An exposed leucine, one of two side by side, stood out on the largely polar site where this nanobody (VHH) met its target, a pentapeptide repeat-containing protein from Nostoc. All structures and outcomes here were computed, and none was tested in the lab.

Target: MQGAIFINADLQYTYFCEANLQDAVLFEANLKYTYFSRSNLQGADLHGAELEKAELQEANLSRANMQRIILNKANLLLANLSDINLQEAQLRNTNLQGANLQRADMQNADLYEANLKNADLRTANLQRTSLVYAKLQGADLTGVQNLEIYQIEMAFGDRTTILPDYLEYPKHWQ

Starting nanobody: DVQLQESGGGLVQAGGSLRLSCAASGSTLSTYNVGWWRQAPGKEREFVARIARGGRIALADSVKGRFTISIDSAENTLALQMNRLKPEDTAVYYCFARNGVYYWGQGTQVTVSS

A model of the two together, with the target as the first chain:
Amino acid sequence: MQGAIFINADLQYTYFCEANLQDAVLFEANLKYTYFSRSNLQGADLHGAELEKAELQEANLSRANMQRIILNKANLLLANLSDINLQEAQLRNTNLQGANLQRADMQNADLYEANLKNADLRTANLQRTSLVYAKLQGADLTGVQNLEIYQIEMAFGDRTTILPDYLEYPKHWQ
Amino acid sequence: DVQLQESGGGLVQAGGSLRLSCAASGSTLSTYNVGWWRQAPGKEREFVARIARGGRIALADSVKGRFTISIDSAENTLALQMNRLKPEDTAVYYCFARNGVYYWGQGTQVTVSS
């Protein structure tokens, strides 16, 4: 299925576990409840797709285009999201534990109540990203771009969270 | 690429201790984030502990105060000392090394009887 074309397709509940969907064209597809565990979606175009409650554990999404994607409540445990475009993405209540988000473009993304424990966010762009009630314990934010202190004051972090050098730890983080 | 081999798992009574070891070859562990995840039957993998590059340690809330993670740089091994074990700690324990991509061991079973 490498390079497969599914533009605007209704693929709800479809089983793609371990599938090779490298460079697939899935933009604006309805992928709610779809099963992508351990799939290869490297370089896929998913912009504007709907993936609410999709299962993406350990999927490879590196370099994918996920601009304006809806991933609310999706499971991305241990997924590879390096170099991904997540601008304006909706990631509310998304499980991103242990995910690789290095160099991700997350400008204007909404991570309300997202679980980012132990995620690797090194050098990601977090300009205007909402992290309200996001879990950041153990996350690595070394070198993140455009992060301001107000963005993390409502997040759940502690001294295991690695902040970029230009930010001080919020006083309530232990 | 780094190759990882766990050892030290086994059967232990509640309240007991085990020490897991993870031997690395092919690369030096200190260049990676290293640690442990575990998977109980019917459950997803869950984080246990890691040492980041630079030495910063993170532990899951469920194991804080009971588990200690360490690296022996001379032996290129990672250890997990597990004290006051509970039946809830029963799982396959996977060593990992990570610099973006995860490298996993094959896992070692820890069984804690009540």

That leucine was the target's Leu78, and the binder's Trp37, Arg45, Tyr102 and Trp104 gathered around it. In CDR2, Arg50 and Arg56 hydrogen-bonded to the target backbone at Gly138 and Thr161 respectively, while Arg98 in CDR3 did so at Gly98, Ala99 and Asn118. Each variant was built on the best design so far, the incumbent.

Judged against the incumbent, S30T conferred essentially no change in predicted binding. Neither serine nor threonine at this CDR1 position kept a steady contact with the target, so the added methyl group presumably had nothing to act on. Ser30 stayed.

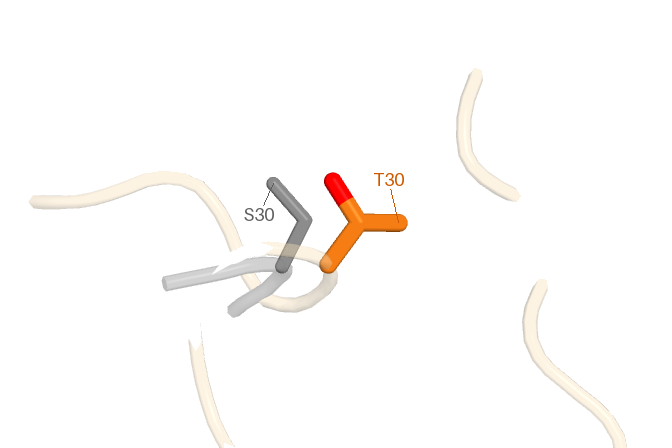
S30T, with the old side chain gray and the new one orange; target residues, blue in close-ups, were too distant to draw here. Only one of the repeated predictions is pictured each time, with dashes for its possible hydrogen bonds; some don't hold up in repeat predictions, and the text doesn't count them.

For V101G with Y102N, both in CDR3, the computed binding call was an improvement, and this variant became the incumbent. The binder's Val101 had only grazed the target's Asn100, and glycine made no lasting contact. Tyr102 had rested on the target's Leu78 and hydrogen-bonded to its Gly98 backbone, whereas asparagine just brushed Leu78 and Asn100.

Elsewhere, the binder's Asn33 gained a hydrogen bond to the target's Asp140, and Arg98 settled against the target's Asn100. The binder's Trp37 lost its packing with the target's Leu77 and Gln97, and Arg56 lost its bond to the target's Thr161 backbone. Smaller side chains may have let the nanobody seat itself differently, but neither mutation could be credited alone.

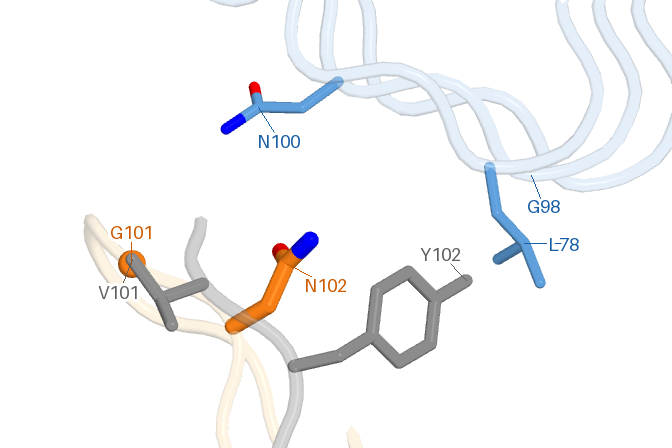
V101G and Y102N beside the target's Leu78, Gly98 and Asn100.

With R50Q, the binder's predicted hold on the target loosened sharply. Arg50 in CDR2 had been hydrogen-bonding to the target backbone at both Gly138 and Thr160, and the glutamine variant could not be placed with confidence. Glutamine can donate hydrogen bonds too, but it is shorter and uncharged, and probably could not bridge those two points.

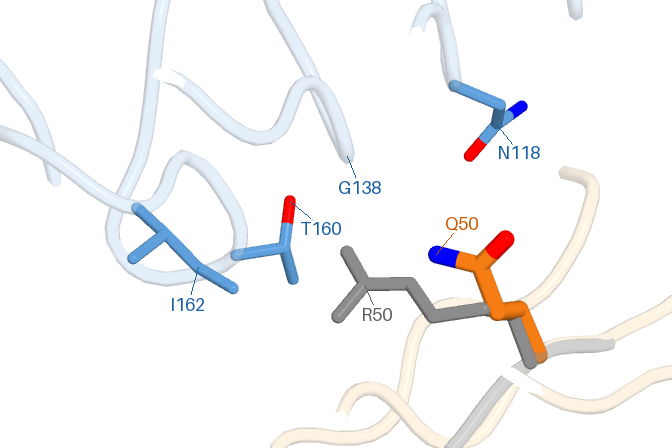
R50Q with the target's Asn118, Gly138, Thr160 and Ile162.

Versus the incumbent, R98F was predicted to bind far worse. This CDR3 arginine had bonded to the target's Gly98 backbone, lain against its Asn100 and Asp120, and formed a salt bridge with that aspartate. No reliable pose emerged with phenylalanine, whose ring offered neither the charge nor the donors that this polar patch seemed to need.

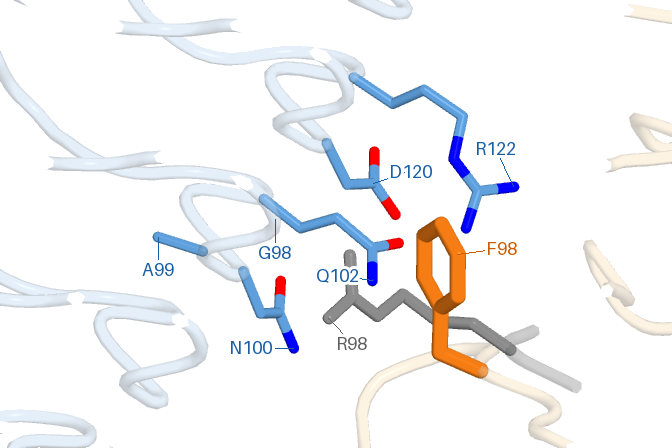
R98F among target residues including Gly98, Asn100 and Asp120.

Judged against the incumbent, R98H with N102D conferred greatly diminished binding in the prediction, and left the binder's placement uncertain. Histidine is shorter than arginine and mostly neutral, making it a doubtful partner for the target's Asp120. Aspartate added a negative charge where the binder's Asn102 had only skimmed the target's Leu78 and Asn100. The two effects could not be separated.

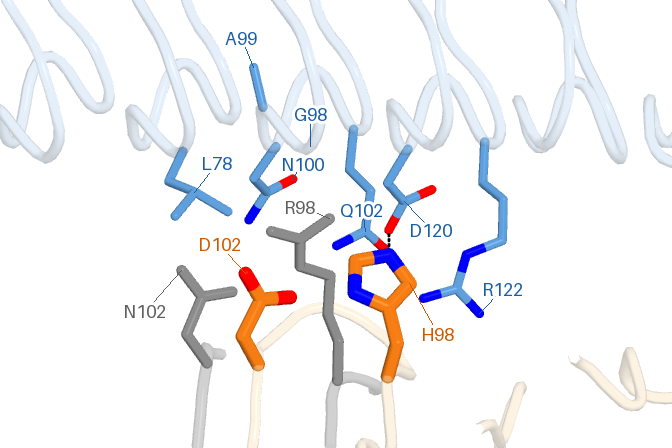
R98H and N102D near the target's Leu78, Gly98, Asn100 and Asp120.

For V34A, the modelled call was improved binding, and the mutation was carried forward. Neither valine nor alanine at this CDR1 position held a contact with the target, so the contacts did not explain the gain. This side chain usually points into the nanobody core, and shrinking it might have adjusted the neighbouring loops.

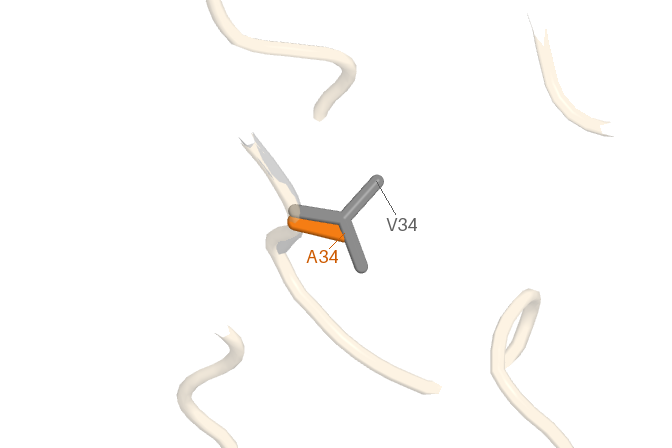
V34A, with no target residue near enough to be drawn.

With R98Y, the computed hold on the target became far looser. In the incumbent, Arg98 still bonded to the target's Gly98 backbone and lay against its Asn100 and Asp120, while the tyrosine variant gave no trustworthy pose. Adding a hydroxyl to the ring apparently did not make it a substitute for a flexible, positively charged side chain.

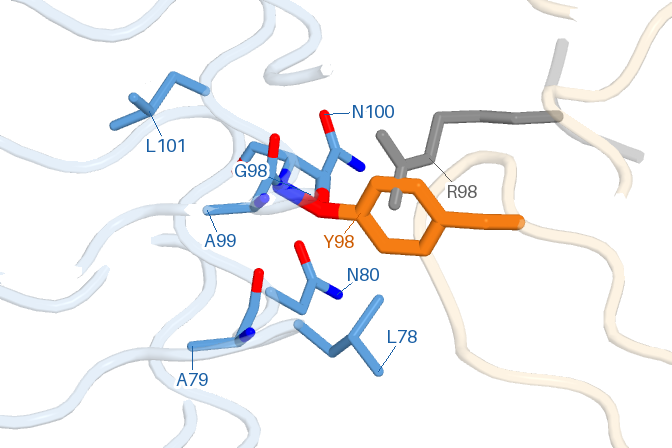
R98Y with target residues including Leu78, Gly98, Ala99 and Asn100.

Versus the incumbent, R50N was expected to bind much worse. The arginine's bonds to the target backbone at Gly138 and Thr160 gave way to an uncertain pose. Asparagine is shorter still than glutamine, which fitted the idea that polarity without reach or charge was not enough here.

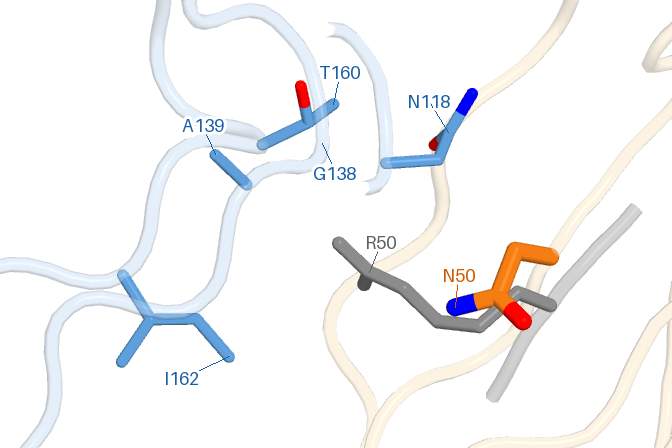
R50N near the target's Gly138, Ala139 and Thr160.

Judged against the incumbent, R98K conferred much weaker predicted binding, with no dependable pose. Lysine kept the positive charge and most of the length, so charge alone seemed insufficient. Arginine's flat guanidinium group donates hydrogen bonds in several directions, which plausibly let it engage the target's Gly98 backbone while lying against Asn100 and Asp120.

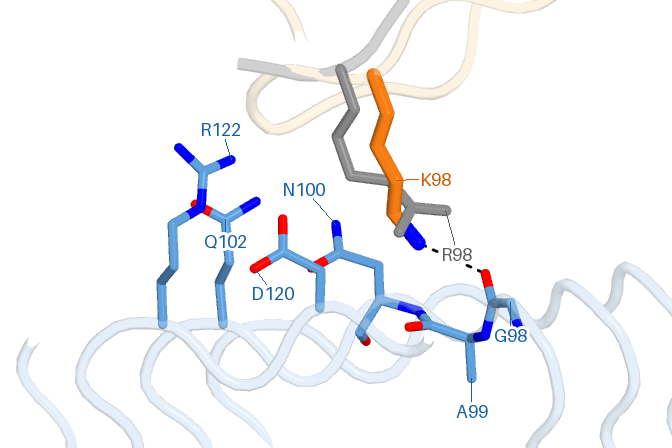
R98K beside the target's Gly98, Asn100, Asp120 and Arg122.

For G100Y, the predicted binding call was about unchanged. The backbone of this CDR3 residue hydrogen-bonded to the target's Asn100 either way. Tyrosine added packing against the target's Arg103, and the binder's Asn99 gained a backbone hydrogen bond to the target's Gln102. These additions brought no clear benefit, perhaps because they were exposed to solvent, and Gly100 stayed.

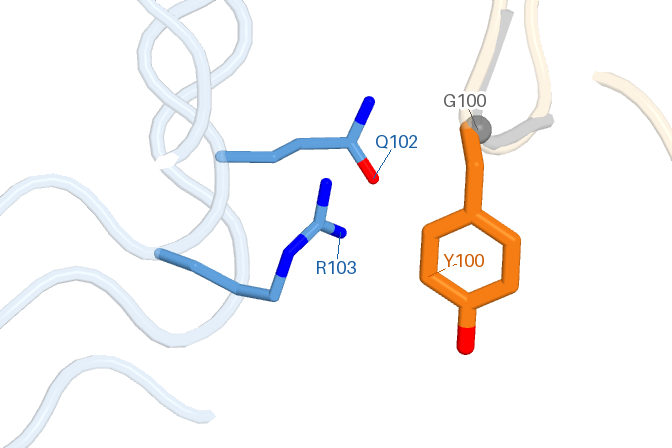
G100Y with the target's Gln102 and Arg103.

With N33F and R56P, the modelled hold loosened. In CDR1, Asn33 had hydrogen-bonded to the target's Asp140, whereas phenylalanine only grazed its Asn118, Gly138 and Asp140. In CDR2, proline kept Arg56's packing against the target's Ile162 but lost the bonds to its Tyr169 and to the backbone of Arg159 and Thr161. A new salt bridge between the binder's Arg53 and the target's Asp140 evidently did not compensate. Both mutations removed hydrogen bond donors, and either could have been responsible.

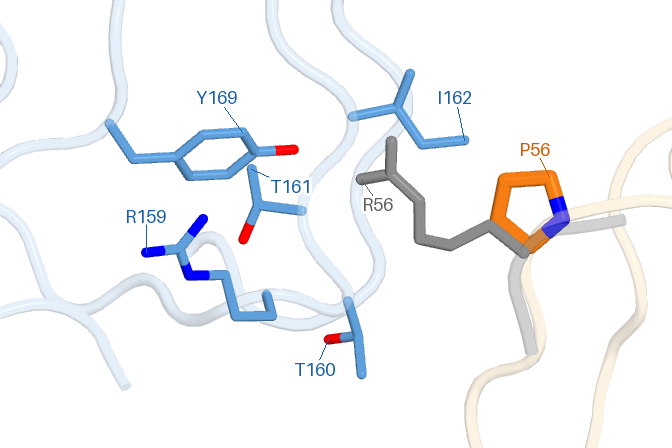
R56P with the target's Arg159, Thr161, Ile162 and Tyr169.

Versus the incumbent, R50V was computed to bind far worse, and no convincing pose was found. Valine's short, nonpolar side chain had no way to reproduce the arginine's hydrogen bonds to the target backbone at Gly138 and Thr160. As with the two amides, losing that bridge was the likely cause.

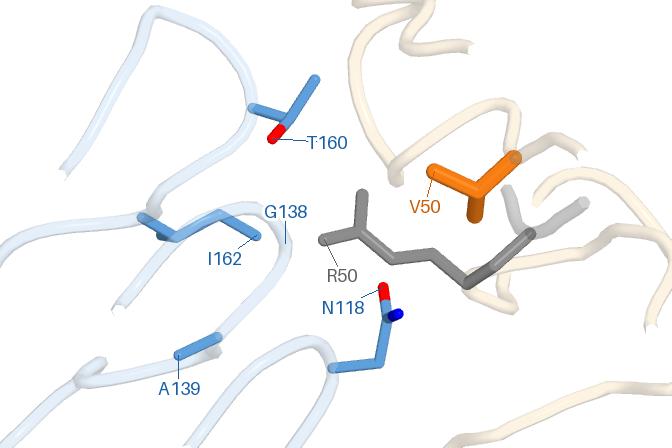
R50V near the target's Asn118, Gly138 and Thr160.

Judged against the incumbent, I57H conferred diminished predicted binding. Isoleucine and histidine at this CDR2 position each made only glancing contact with the target's Thr160, so the contacts offered no explanation. The branched, hydrophobic isoleucine may have helped support the binder's own strand.

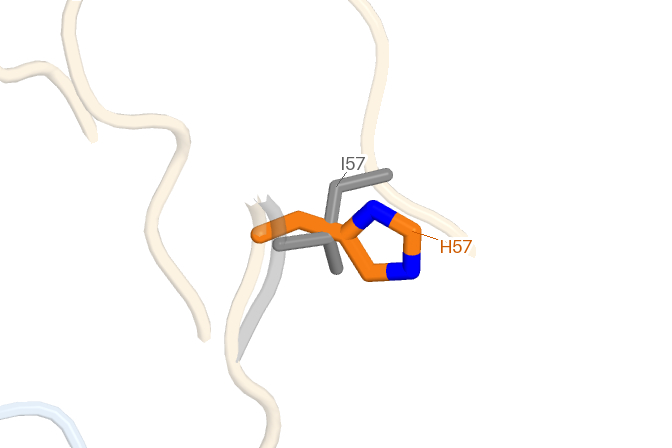
I57H, with no target residue within drawing distance.

For R56W, the computed call was greatly weakened binding. Tryptophan still leaned on the target's Ile162, but it made none of the arginine's hydrogen bonds to the target's Tyr169 or to the backbone at Arg159 and Thr161. Packing alone appeared inadequate, and the bulky ring may also have been hard to accommodate.

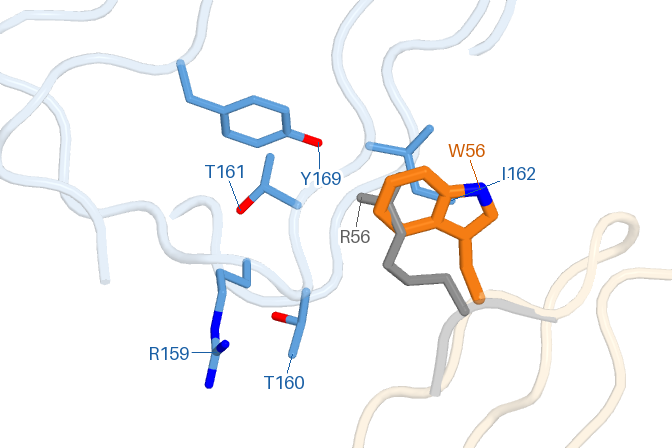
R56W beside the target's Arg159 through Ile162 and Tyr169.

With R56N, the predicted hold tightened, and this variant became the incumbent. Asparagine kept the bond to the target's Arg159 backbone and the packing against its Ile162, while giving up the bonds to Thr161 and Tyr169. Proline and tryptophan had both lacked the Arg159 bond, which suggested that it was the useful one. A short, neutral donor may have made it with less loss of flexibility and less positive charge near a target arginine.

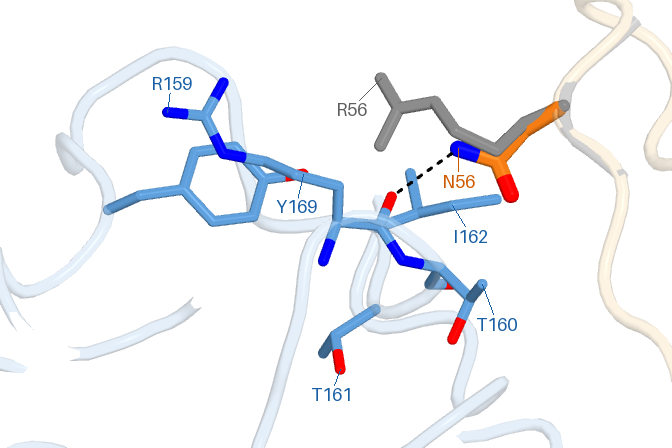
R56N with the target's Arg159, Thr161, Ile162 and Tyr169.

Versus the incumbent, N56R with N102Y was predicted to bind far worse. Both mutations restored starting residues. The binder's Arg56 stayed against the target's Ile162 and regained bonds to its Thr161 backbone and Tyr169, but missed the Arg159 backbone. Tyr102 returned to the target's Leu78 and Gly98 backbone.

Meanwhile, the binder's Asn33 lost its bond to the target's Asp140, and Arg98 traded its packing against the target's Asn100 and Asp120 for a bond to the Asn118 backbone. This resembled the starting arrangement even with Gly101 present in the binder, hinting that position 102 influenced the seating, although neither reversion was isolated in this variant.

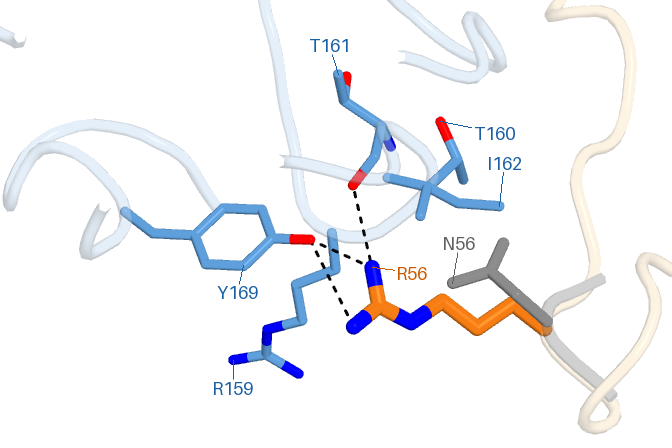
N56R near the target's Arg159 through Ile162 and Tyr169.

The best design overall carried V34A, R56N, V101G and Y102N. It was predicted to bind far better than the start, and its interface was modelled with confidence.

Final nanobody: DVQLQESGGGLVQAGGSLRLSCAASGSTLSTYNAGWWRQAPGKEREFVARIARGGNIALADSVKGRFTISIDSAENTLALQMNRLKPEDTAVYYCFARNGGNYWGQGTQVTVSS

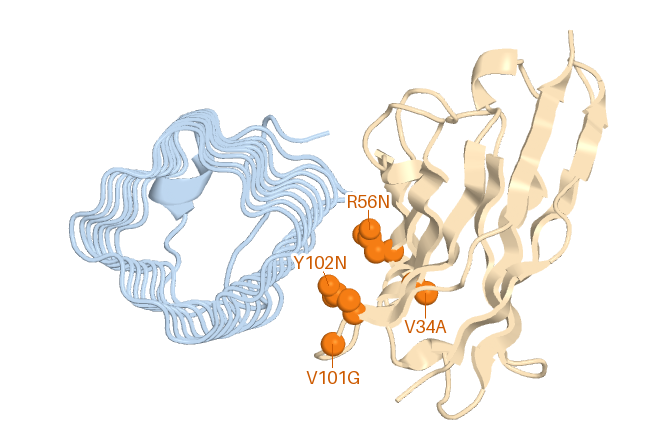
The whole final complex, with the target pale blue, the binder pale orange and the side chains that differ from the start as orange spheres.

Above all, the predictions favored arginine at binder positions 50 and 98. Arg50 bridged the target backbone at Gly138 and Thr160, while Arg98 bonded to it at Gly98 and Ala99 and lay against the target's Asn100 and Asp120. Every replacement tried at either position fared far worse, even lysine at 98. The binder's Trp37, Glu44, Arg45 and Trp104 covered the target's Leu77 and Leu78, though these framework residues were never varied.

Around those anchors, the predictions favored a compact donor at binder position 56 for the target's Arg159 backbone, a seating that let the binder's Asn33 reach the target's Asp140, alanine at 34, isoleucine at 57, and glycine paired with asparagine at 101 and 102. They argued against swapping hydrogen-bonding side chains for aromatic or other nonpolar ones, and gave no reason to add bulk merely to gain contacts.